# Side-chain substitutions in a helical minibinder against FtsA

A phenylalanine on a helix is the lone aromatic residue in the site examined here, among aliphatic and polar neighbours on helices, strands and loops. The target was FtsA, a bacterial cell division protein from the Terrabacteria group, and the binder had 67 residues. All complexes were modelled, so both the structures and the binding outcomes are predictions rather than measurements.

Target sequence: MLKISDGAIVDVGGGTTGISILKDSKVIYVADEPTGGTHFSLVIAGAYKMPFEEADTYKRDEKNHKELTPVIKPVVDKVSSIINTHIKNHDVSEVYLVGGTCCFNNIEEMIEIYIKIPTIKPKNPLFVTPLGIALNCTQEIME

Starting binder sequence: SKKKEIKKVFTELRKQFVEIWVKYMKKAEEDDEDEEELYKEFLKAMEDAFKAAMKKVKEILKKDDHN

In silico complex, binder last:
Amino acid sequence: MLKISDGAIVDVGGGTTGISILKDSKVIYVADEPTGGTHFSLVIAGAYKMPFEEADTYKRDEKNHKELTPVIKPVVDKVSSIINTHIKNHDVSEVYLVGGTCCFNNIEEMIEIYIKIPTIKPKNPLFVTPLGIALNCTQEIME
Amino acid sequence: SKKKEIKKVFTELRKQFVEIWVKYMKKAEEDDEDEEELYKEFLKAMEDAFKAAMKKVKEILKKDDHN
Repeated sequence: MLKISDGAIVDVGGGTTGISILKDSKVIYVADEPTGGTHFSLVIAGAYKMPFEEADTYKRDEKNHKELTPVIKPVVDKVSSIINTHIKNHDVSEVYLVGGTCCFNNIEEMIEIYIKIPTIKPKNPLFVTPLGIALNCTQEIME
Repeated sequence: SKKKEIKKVFTELRKQFVEIWVKYMKKAEEDDEDEEELYKEFLKAMEDAFKAAMKKVKEILKKDDHN
């Protein structure tokens, strides 16, 4: 059973990582940091000397994920450090990953190793994509 | 300022989106729930929250400097 009422929701979006901390199913803390999925694609583009759009497509093909893991690890570590910064003063027992970038295979395991808090991709993908799109829209409108 | 007021509306909307998602993810984990119907309810709740936020933004943009 998910303990989603007390924990953190981490949205790794296109340009940002959004963090929402929950207590008793209420959001008590919100933060946004300028690190997201485009940073993974930029690192791949640099490492493989390919255009950004080609790197972004290459990243989306899960057959490439094992090969790409060491390439993106520095960005995953940065995302993990950002998560730690925001959760350290809160009682966070679980982290839930949402957003399009969370589709990278085993990214939740890489994050969990760093932050030492259970890090979970929700099992029901039907709800996860609309949440990520909605959260992205609120950030773009505000900018 | 209007910019700060609008930013506050979207910050609150973002919190609402997360809370709506939590509500429906919990419901979807119950063994006898109809996931397709829950998804429709989830999307409706998200849409309603968005519409309410847009109404607040429209009111902020209409403010007369003489108020």

Each candidate was made from the working design, the best so far, and compared with it. The starting binder filled that role first, although the model could not place it reliably on the target.

## 1. Phe10Arg + Trp21Met + Leu38Ile

This candidate ranked about level with the starting binder. It put a charge and a flexible side chain in place of two aromatics on the first helix, and exchanged leucine for its isomer on the second. Neither sequence docked convincingly, leaving no contacts to compare, and the substitutions were dropped.

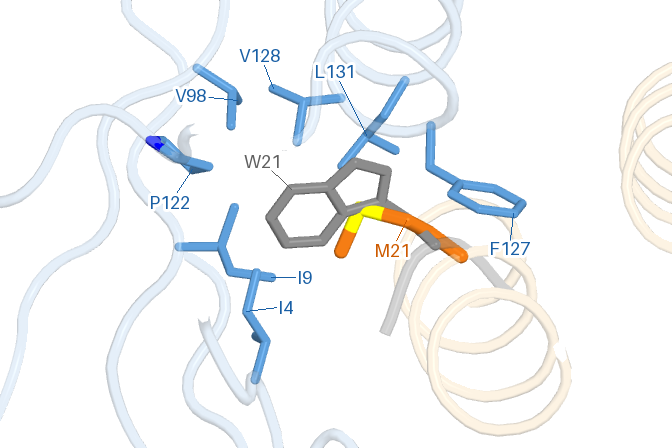
Trp21Met near target Ile9, Phe127 and Leu131, with the old side chain in gray, the new one in orange and target residues in blue. Dashes in these pictures mark polar contacts in a single prediction; the text follows the consensus of the predictions, so the two can differ.

## 2. Lys7Ile + Lys15Val + Leu43Phe

Predicted affinity was essentially unchanged. Two lysines on the first helix became branched hydrophobic residues, and the second helix gained an aromatic ring. The added hydrophobicity did not settle the binder's position, and the starting sequence was retained.

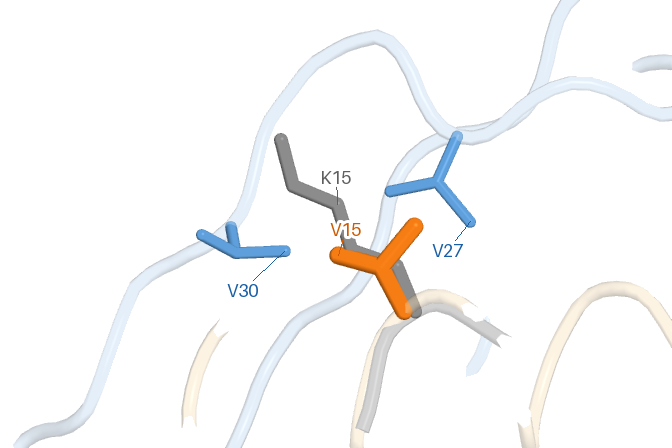
Lys15Val with target Val27 and Val30.

## 3. Glu19Ser + Tyr24Arg

The pair ranked worse and was discarded. Both substitutions lay on the first helix, where they removed a negative charge and replaced an aromatic ring with a positive one. Without a dependable pose before or after, the decline could not be traced to any contact.

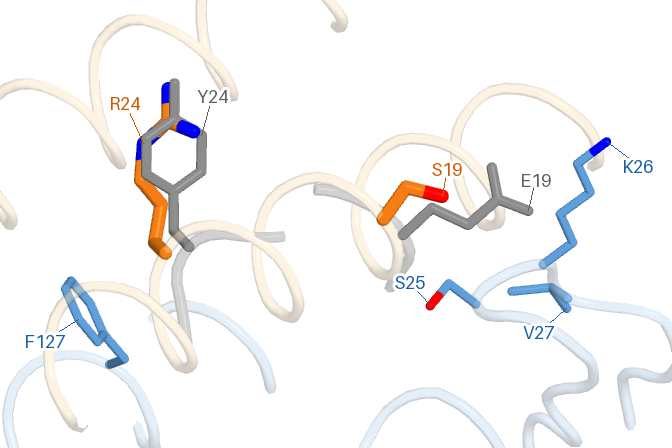
Glu19Ser + Tyr24Arg with target Ser25, Lys26, Val27 and Phe127.

## 4. Val18Asp + Glu19Leu

This candidate came out behind in the prediction. It effectively swapped a hydrophobic and an acidic position on the first helix. Aspartate is costly to bury and a poor helix former, which may have mattered, but the pose remained uncertain. Neither substitution was kept.

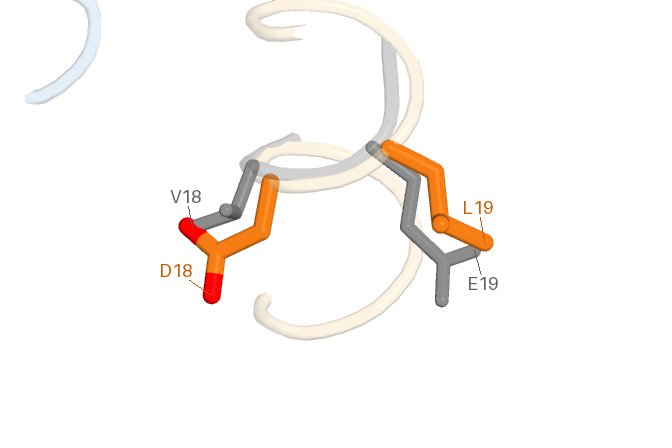
Val18Asp + Glu19Leu, with the old binder laid onto the new pose and no target residue near enough to draw.

## 5. Lys3Arg + Phe10Met + Trp21Phe

Predicted affinity rose, and the binder took up a well-defined pose for the first time. Its Phe21 sat in a hydrophobic pocket formed by target Ile9, Phe127, Val128 and Leu131. Further back along the first helix, Met10 lay against target Ile141 and Met142, while Arg3 made no lasting contact.

The smaller ring and the flexible methionine plausibly helped the helix lie along the target, although their contributions could not be separated. This became the working design.

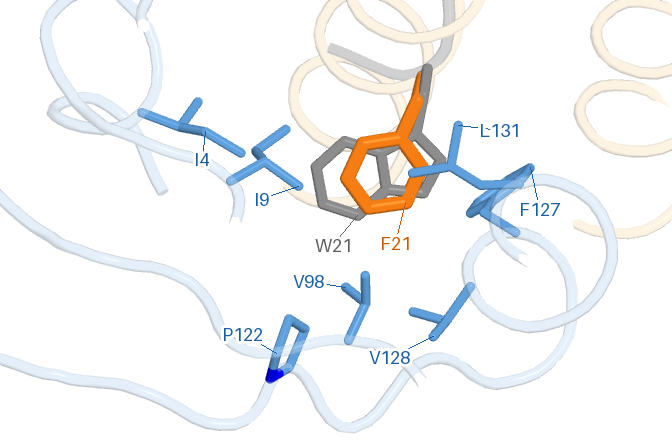
Trp21Phe among target Ile4, Ile9, Phe127, Val128 and Leu131.

## 6. Lys7Phe + Phe42Ile

This candidate ranked far lower and lost the defined pose. In the working design, Lys7 had rested on target Met142, and Phe42 on the second helix had covered target Phe127 and Pro130. Flat rings stack well against both phenylalanine and proline, so isoleucine may have been a poor replacement, though the new bulk at position 7 could also have interfered. Both substitutions were set aside.

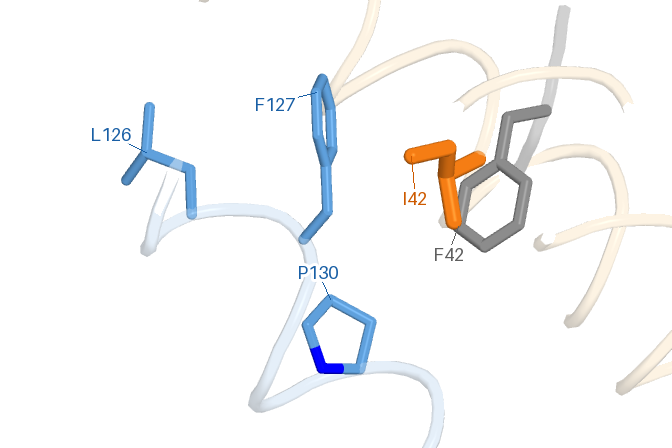
Phe42Ile with target Leu126, Phe127 and Pro130.

## 7. Lys4Pro + Leu43His

These substitutions came out ahead in the prediction and were carried forward. Position 4 had no persistent contact with the target as either lysine or proline. Binder Leu43 had touched target Pro130, whereas His43 had no consistent partner in this model. The contacts therefore did not explain the gain.

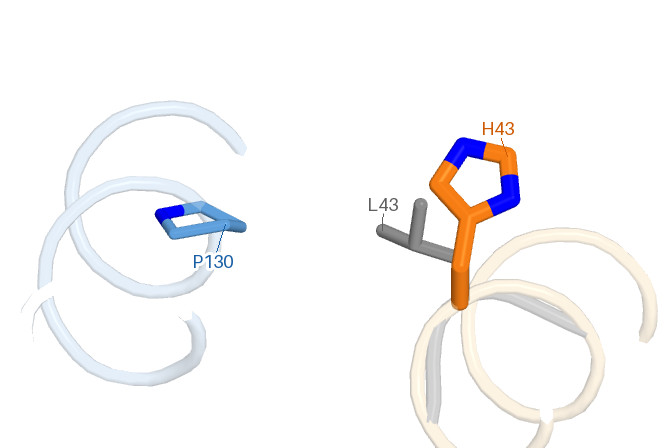
Leu43His beside target Pro130.

## 8. Lys15Tyr + Met25Phe

Predicted affinity was lower, so the working design stood. Binder Tyr15 met target Val27 and Val30, just as the lysine had. Met25 had lain against target Leu2, Asn124 and Phe127, but Phe25 touched Ile4, Pro122 and Asn124 instead.

Nearby, binder Lys26 lost its hydrogen bond to target Ser5, and Glu29 lost both its packing and its backbone hydrogen bond with target Leu2. The rigid ring at position 25 may have displaced this end of the helix from the target's N-terminus.

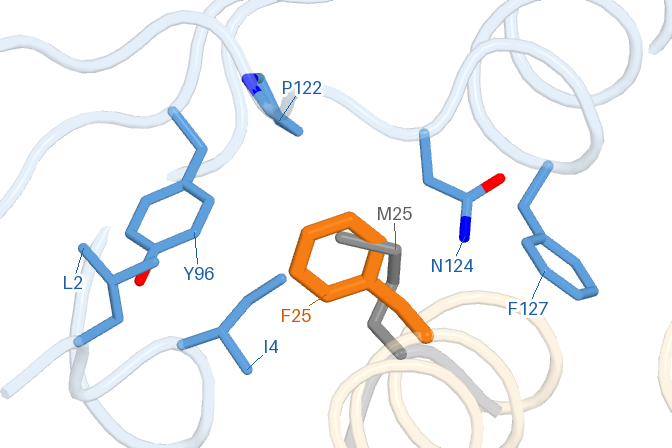
Met25Phe with target Leu2, Ile4, Pro122, Asn124 and Phe127.

## 9. Arg14Met + Val18Thr

Predicted affinity fell sharply, and the binder could no longer be placed with confidence. Its Arg14 had formed a salt bridge with target Asp32, packed against Leu135 and Thr138, and hydrogen-bonded to Thr138 and the Leu135 backbone. Its Val18 had occupied a largely hydrophobic patch of target Ile9, Ser20, Leu22 and Val27.

Methionine could not reproduce those polar interactions, and threonine brought a hydroxyl into nonpolar surroundings. Either could have caused the loss, and neither was retained.

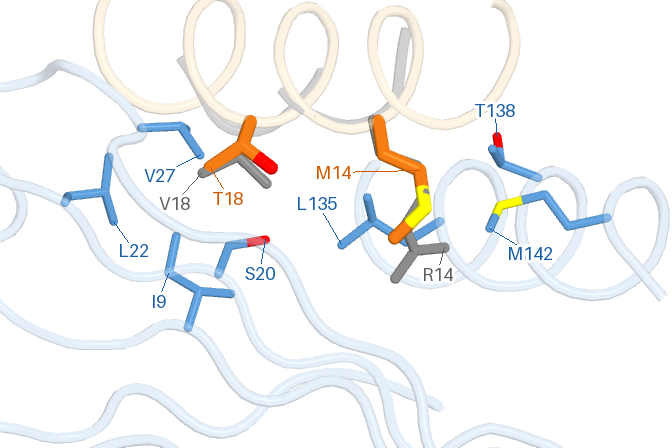
Arg14Met + Val18Thr with target Ile9, Ser20, Leu22, Val27, Leu135 and Thr138.

## 10. Arg14Gln + Phe21Trp + Glu29Asp

This combination ranked worse and was not adopted, although it held a defined pose. Binder Gln14 kept the packing against target Leu135 and Thr138 and the hydrogen bond to Thr138, but lost the salt bridge and the backbone bond. Trp21 still fitted the pocket, exchanging target Val128 for Pro122 and hydrogen-bonding to the Phe127 backbone. The shorter Asp29 touched target Met1 but no longer reached Leu2. Whatever the new tryptophan bond was worth, it did not offset the combined changes.

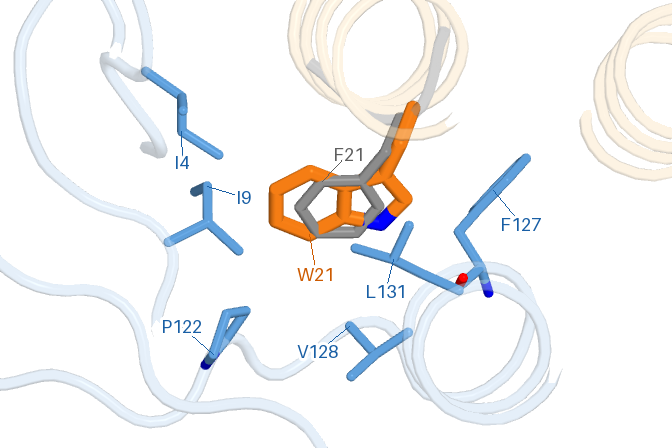
Phe21Trp among target Ile4, Ile9, Pro122, Phe127, Val128 and Leu131.

## 11. Phe21Glu + Tyr24Phe

The candidate came out far behind in the prediction, with no reliable pose, and was discarded. Binder Phe21 had been surrounded by target Ile4, Ile9, Phe127, Val128 and Leu131, and Tyr24 had leaned on Phe127. Position 24 lost only a hydroxyl, so the likelier cause was the carboxylate at position 21, which such a nonpolar pocket would solvate poorly.

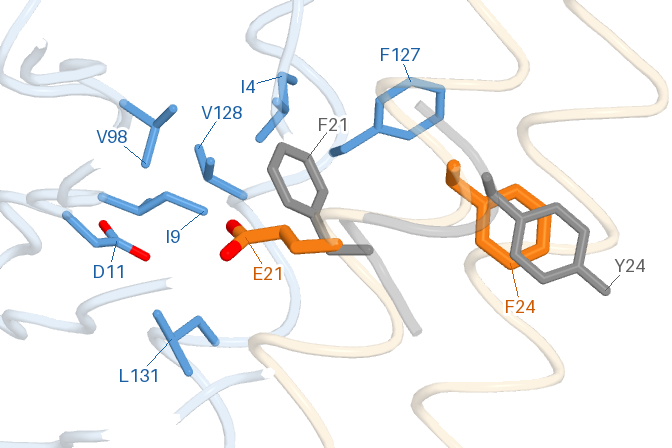
Phe21Glu + Tyr24Phe with target Ile4, Ile9, Phe127, Val128 and Leu131.

## 12. Thr11Gly + Arg14Glu

The ranking was about the same, and the working design remained in place. Binder Thr11 had only grazed target Val30 and Met142, and glycine kept a faint contact with the latter. Glu14 gave up the Asp32 salt bridge and the Leu135 backbone bond, but still packed against target Leu135 and Thr138 and hydrogen-bonded to Thr138 and Gln139.

That a charge reversal was tolerated suggested that the salt bridge was dispensable. A long side chain with a hydrogen-bonding tip may have mattered more at position 14.

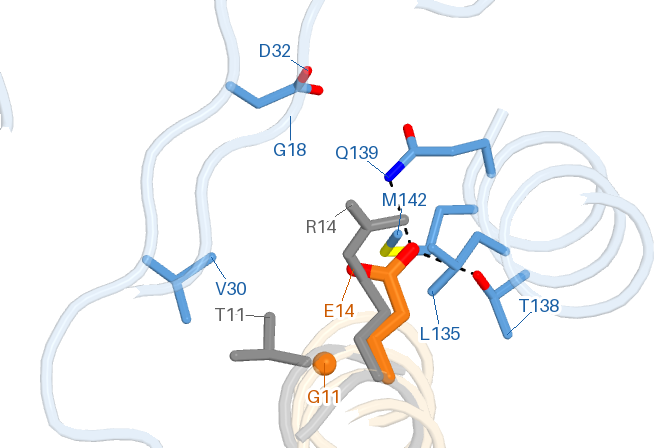
Thr11Gly + Arg14Glu with target Val30, Asp32, Leu135, Thr138, Gln139 and Met142.

## 13. Glu19Tyr + Phe50Ile

Predicted affinity was much lower, and the pose became uncertain. Binder Glu19 had lain along target Lys26 and Val27, hydrogen-bonding to the Val27 backbone, while Phe50 on the second helix had touched target Cys137. Tyrosine may have disrupted the polar contact at the strand, or the smaller isoleucine may have loosened packing on the opposite flank. Both original residues were kept.

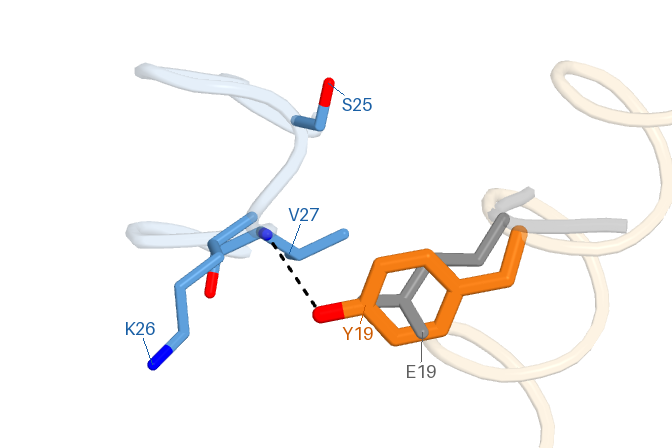
Glu19Tyr with target Ser25, Lys26 and Val27.

## 14. Leu13Val + Phe42Arg

This pair ranked far worse, lacked a credible pose and was dropped. Binder Leu13 had packed against target Thr138, and valine is both shorter and less favourable in a helix. Arginine placed a charge where Phe42 had covered target Phe127 and Pro130. Both replacements of Phe42 had now accompanied large losses, which pointed to a need for its ring, although neither was tested alone.

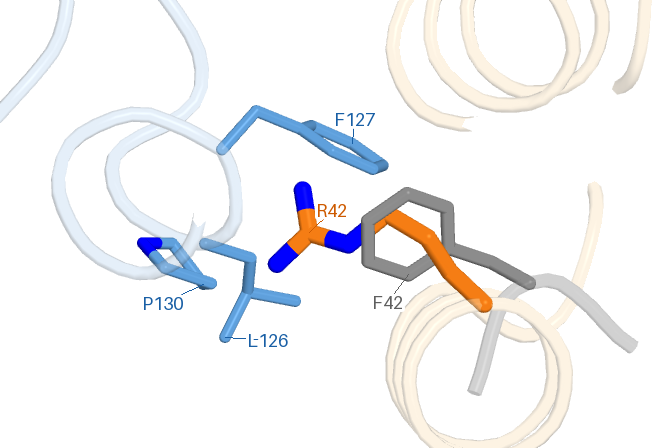
Phe42Arg with target Leu126, Phe127 and Pro130.

## 15. Lys26Leu + Ala28Val

Predicted affinity was higher, making this the working design. Late in the first helix, Leu26 kept the lysine's contact with target Ile4 while giving up its hydrogen bond to Ser5. Val28 presented a larger side chain than alanine to target Phe127, and binder Glu35 now also packed against that ring. Better nonpolar matching at one or both positions probably outweighed the lost hydrogen bond.

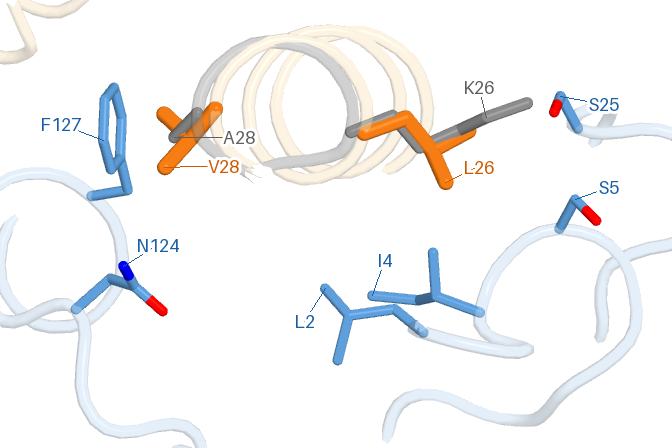
Lys26Leu + Ala28Val with target Leu2, Ile4, Ser5 and Phe127.

## 16. Val18Ile + Tyr39Ala

The candidate ranked higher, and both substitutions were kept. Binder Ile18 retained valine's contacts with target Ile9, Ser20, Leu22 and Val27 and extended to Leu131 and Leu135. Its extra carbon appeared to fill space between the target's strands and helix. On the binder's second helix, Ala39 still touched target Leu126 and Phe127 but lost tyrosine's contact with Pro130. Fuller packing at position 18 was a plausible cause, though removing the bulky tyrosine may also have helped.

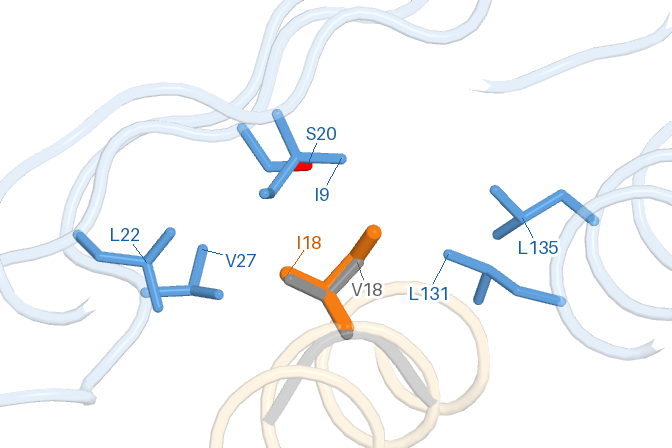
Val18Ile among target Ile9, Ser20, Leu22, Val27, Leu131 and Leu135.

## The final design and the preferences of the site

Candidate 16 was the best overall, ranking far above the starting binder with a confidently predicted interface. It carried Lys3Arg + Lys4Pro + Phe10Met + Val18Ile + Trp21Phe + Lys26Leu + Ala28Val + Tyr39Ala + Leu43His.

Final binder sequence: SKRPEIKKVMTELRKQFIEIFVKYMLKVEEDDEDEEELAKEFHKAMEDAFKAAMKKVKEILKKDDHN

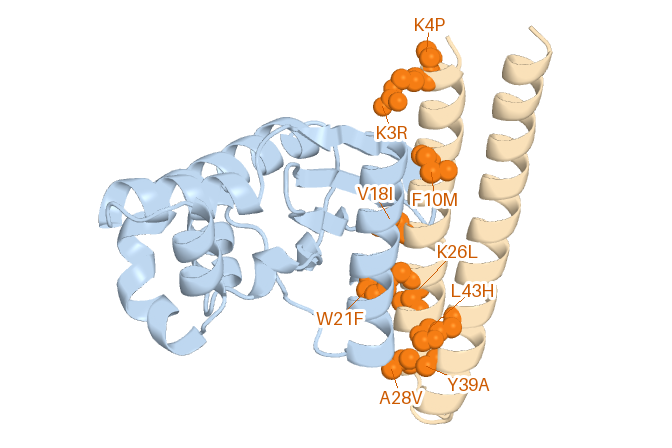
The final complex, with the target in pale blue, the binder in pale orange and side chains that differ from the start as orange spheres.

The predictions favoured a hydrophobic face on the first helix, centred on isoleucine at position 18 and phenylalanine at 21, which shared target Leu131. Binder Phe17 extended this face over target Ala134, Leu135 and Thr138. Met10 covered target Ile141 and Met142 at one end, while Met25 and Leu26 met Ile4 at the other.

Target Phe127 was enclosed by both helices, through binder Phe21, Tyr24, Met25, Val28, Glu35, Ala39 and Phe42. The better designs kept an aromatic ring at position 42, whereas a small residue sufficed at 39. In the final model, binder His43 also touched target Pro130 and hydrogen-bonded to the Leu126 backbone.

Polar residues suited the edges. Position 14 accepted arginine or glutamate, both hydrogen-bonding to target Thr138, and the arginine finally formed salt bridges with Asp11 and Asp32. Binder Glu19 bonded to the target Val27 backbone.

With the caution that every substitution was tested alongside others, the predictions argued against polar or charged residues at binder positions 18 and 21, a rigid ring at 25, and the loss of Phe42. They favoured closely fitted nonpolar side chains at the centre of the site, with hydrogen-bonding groups at its rim.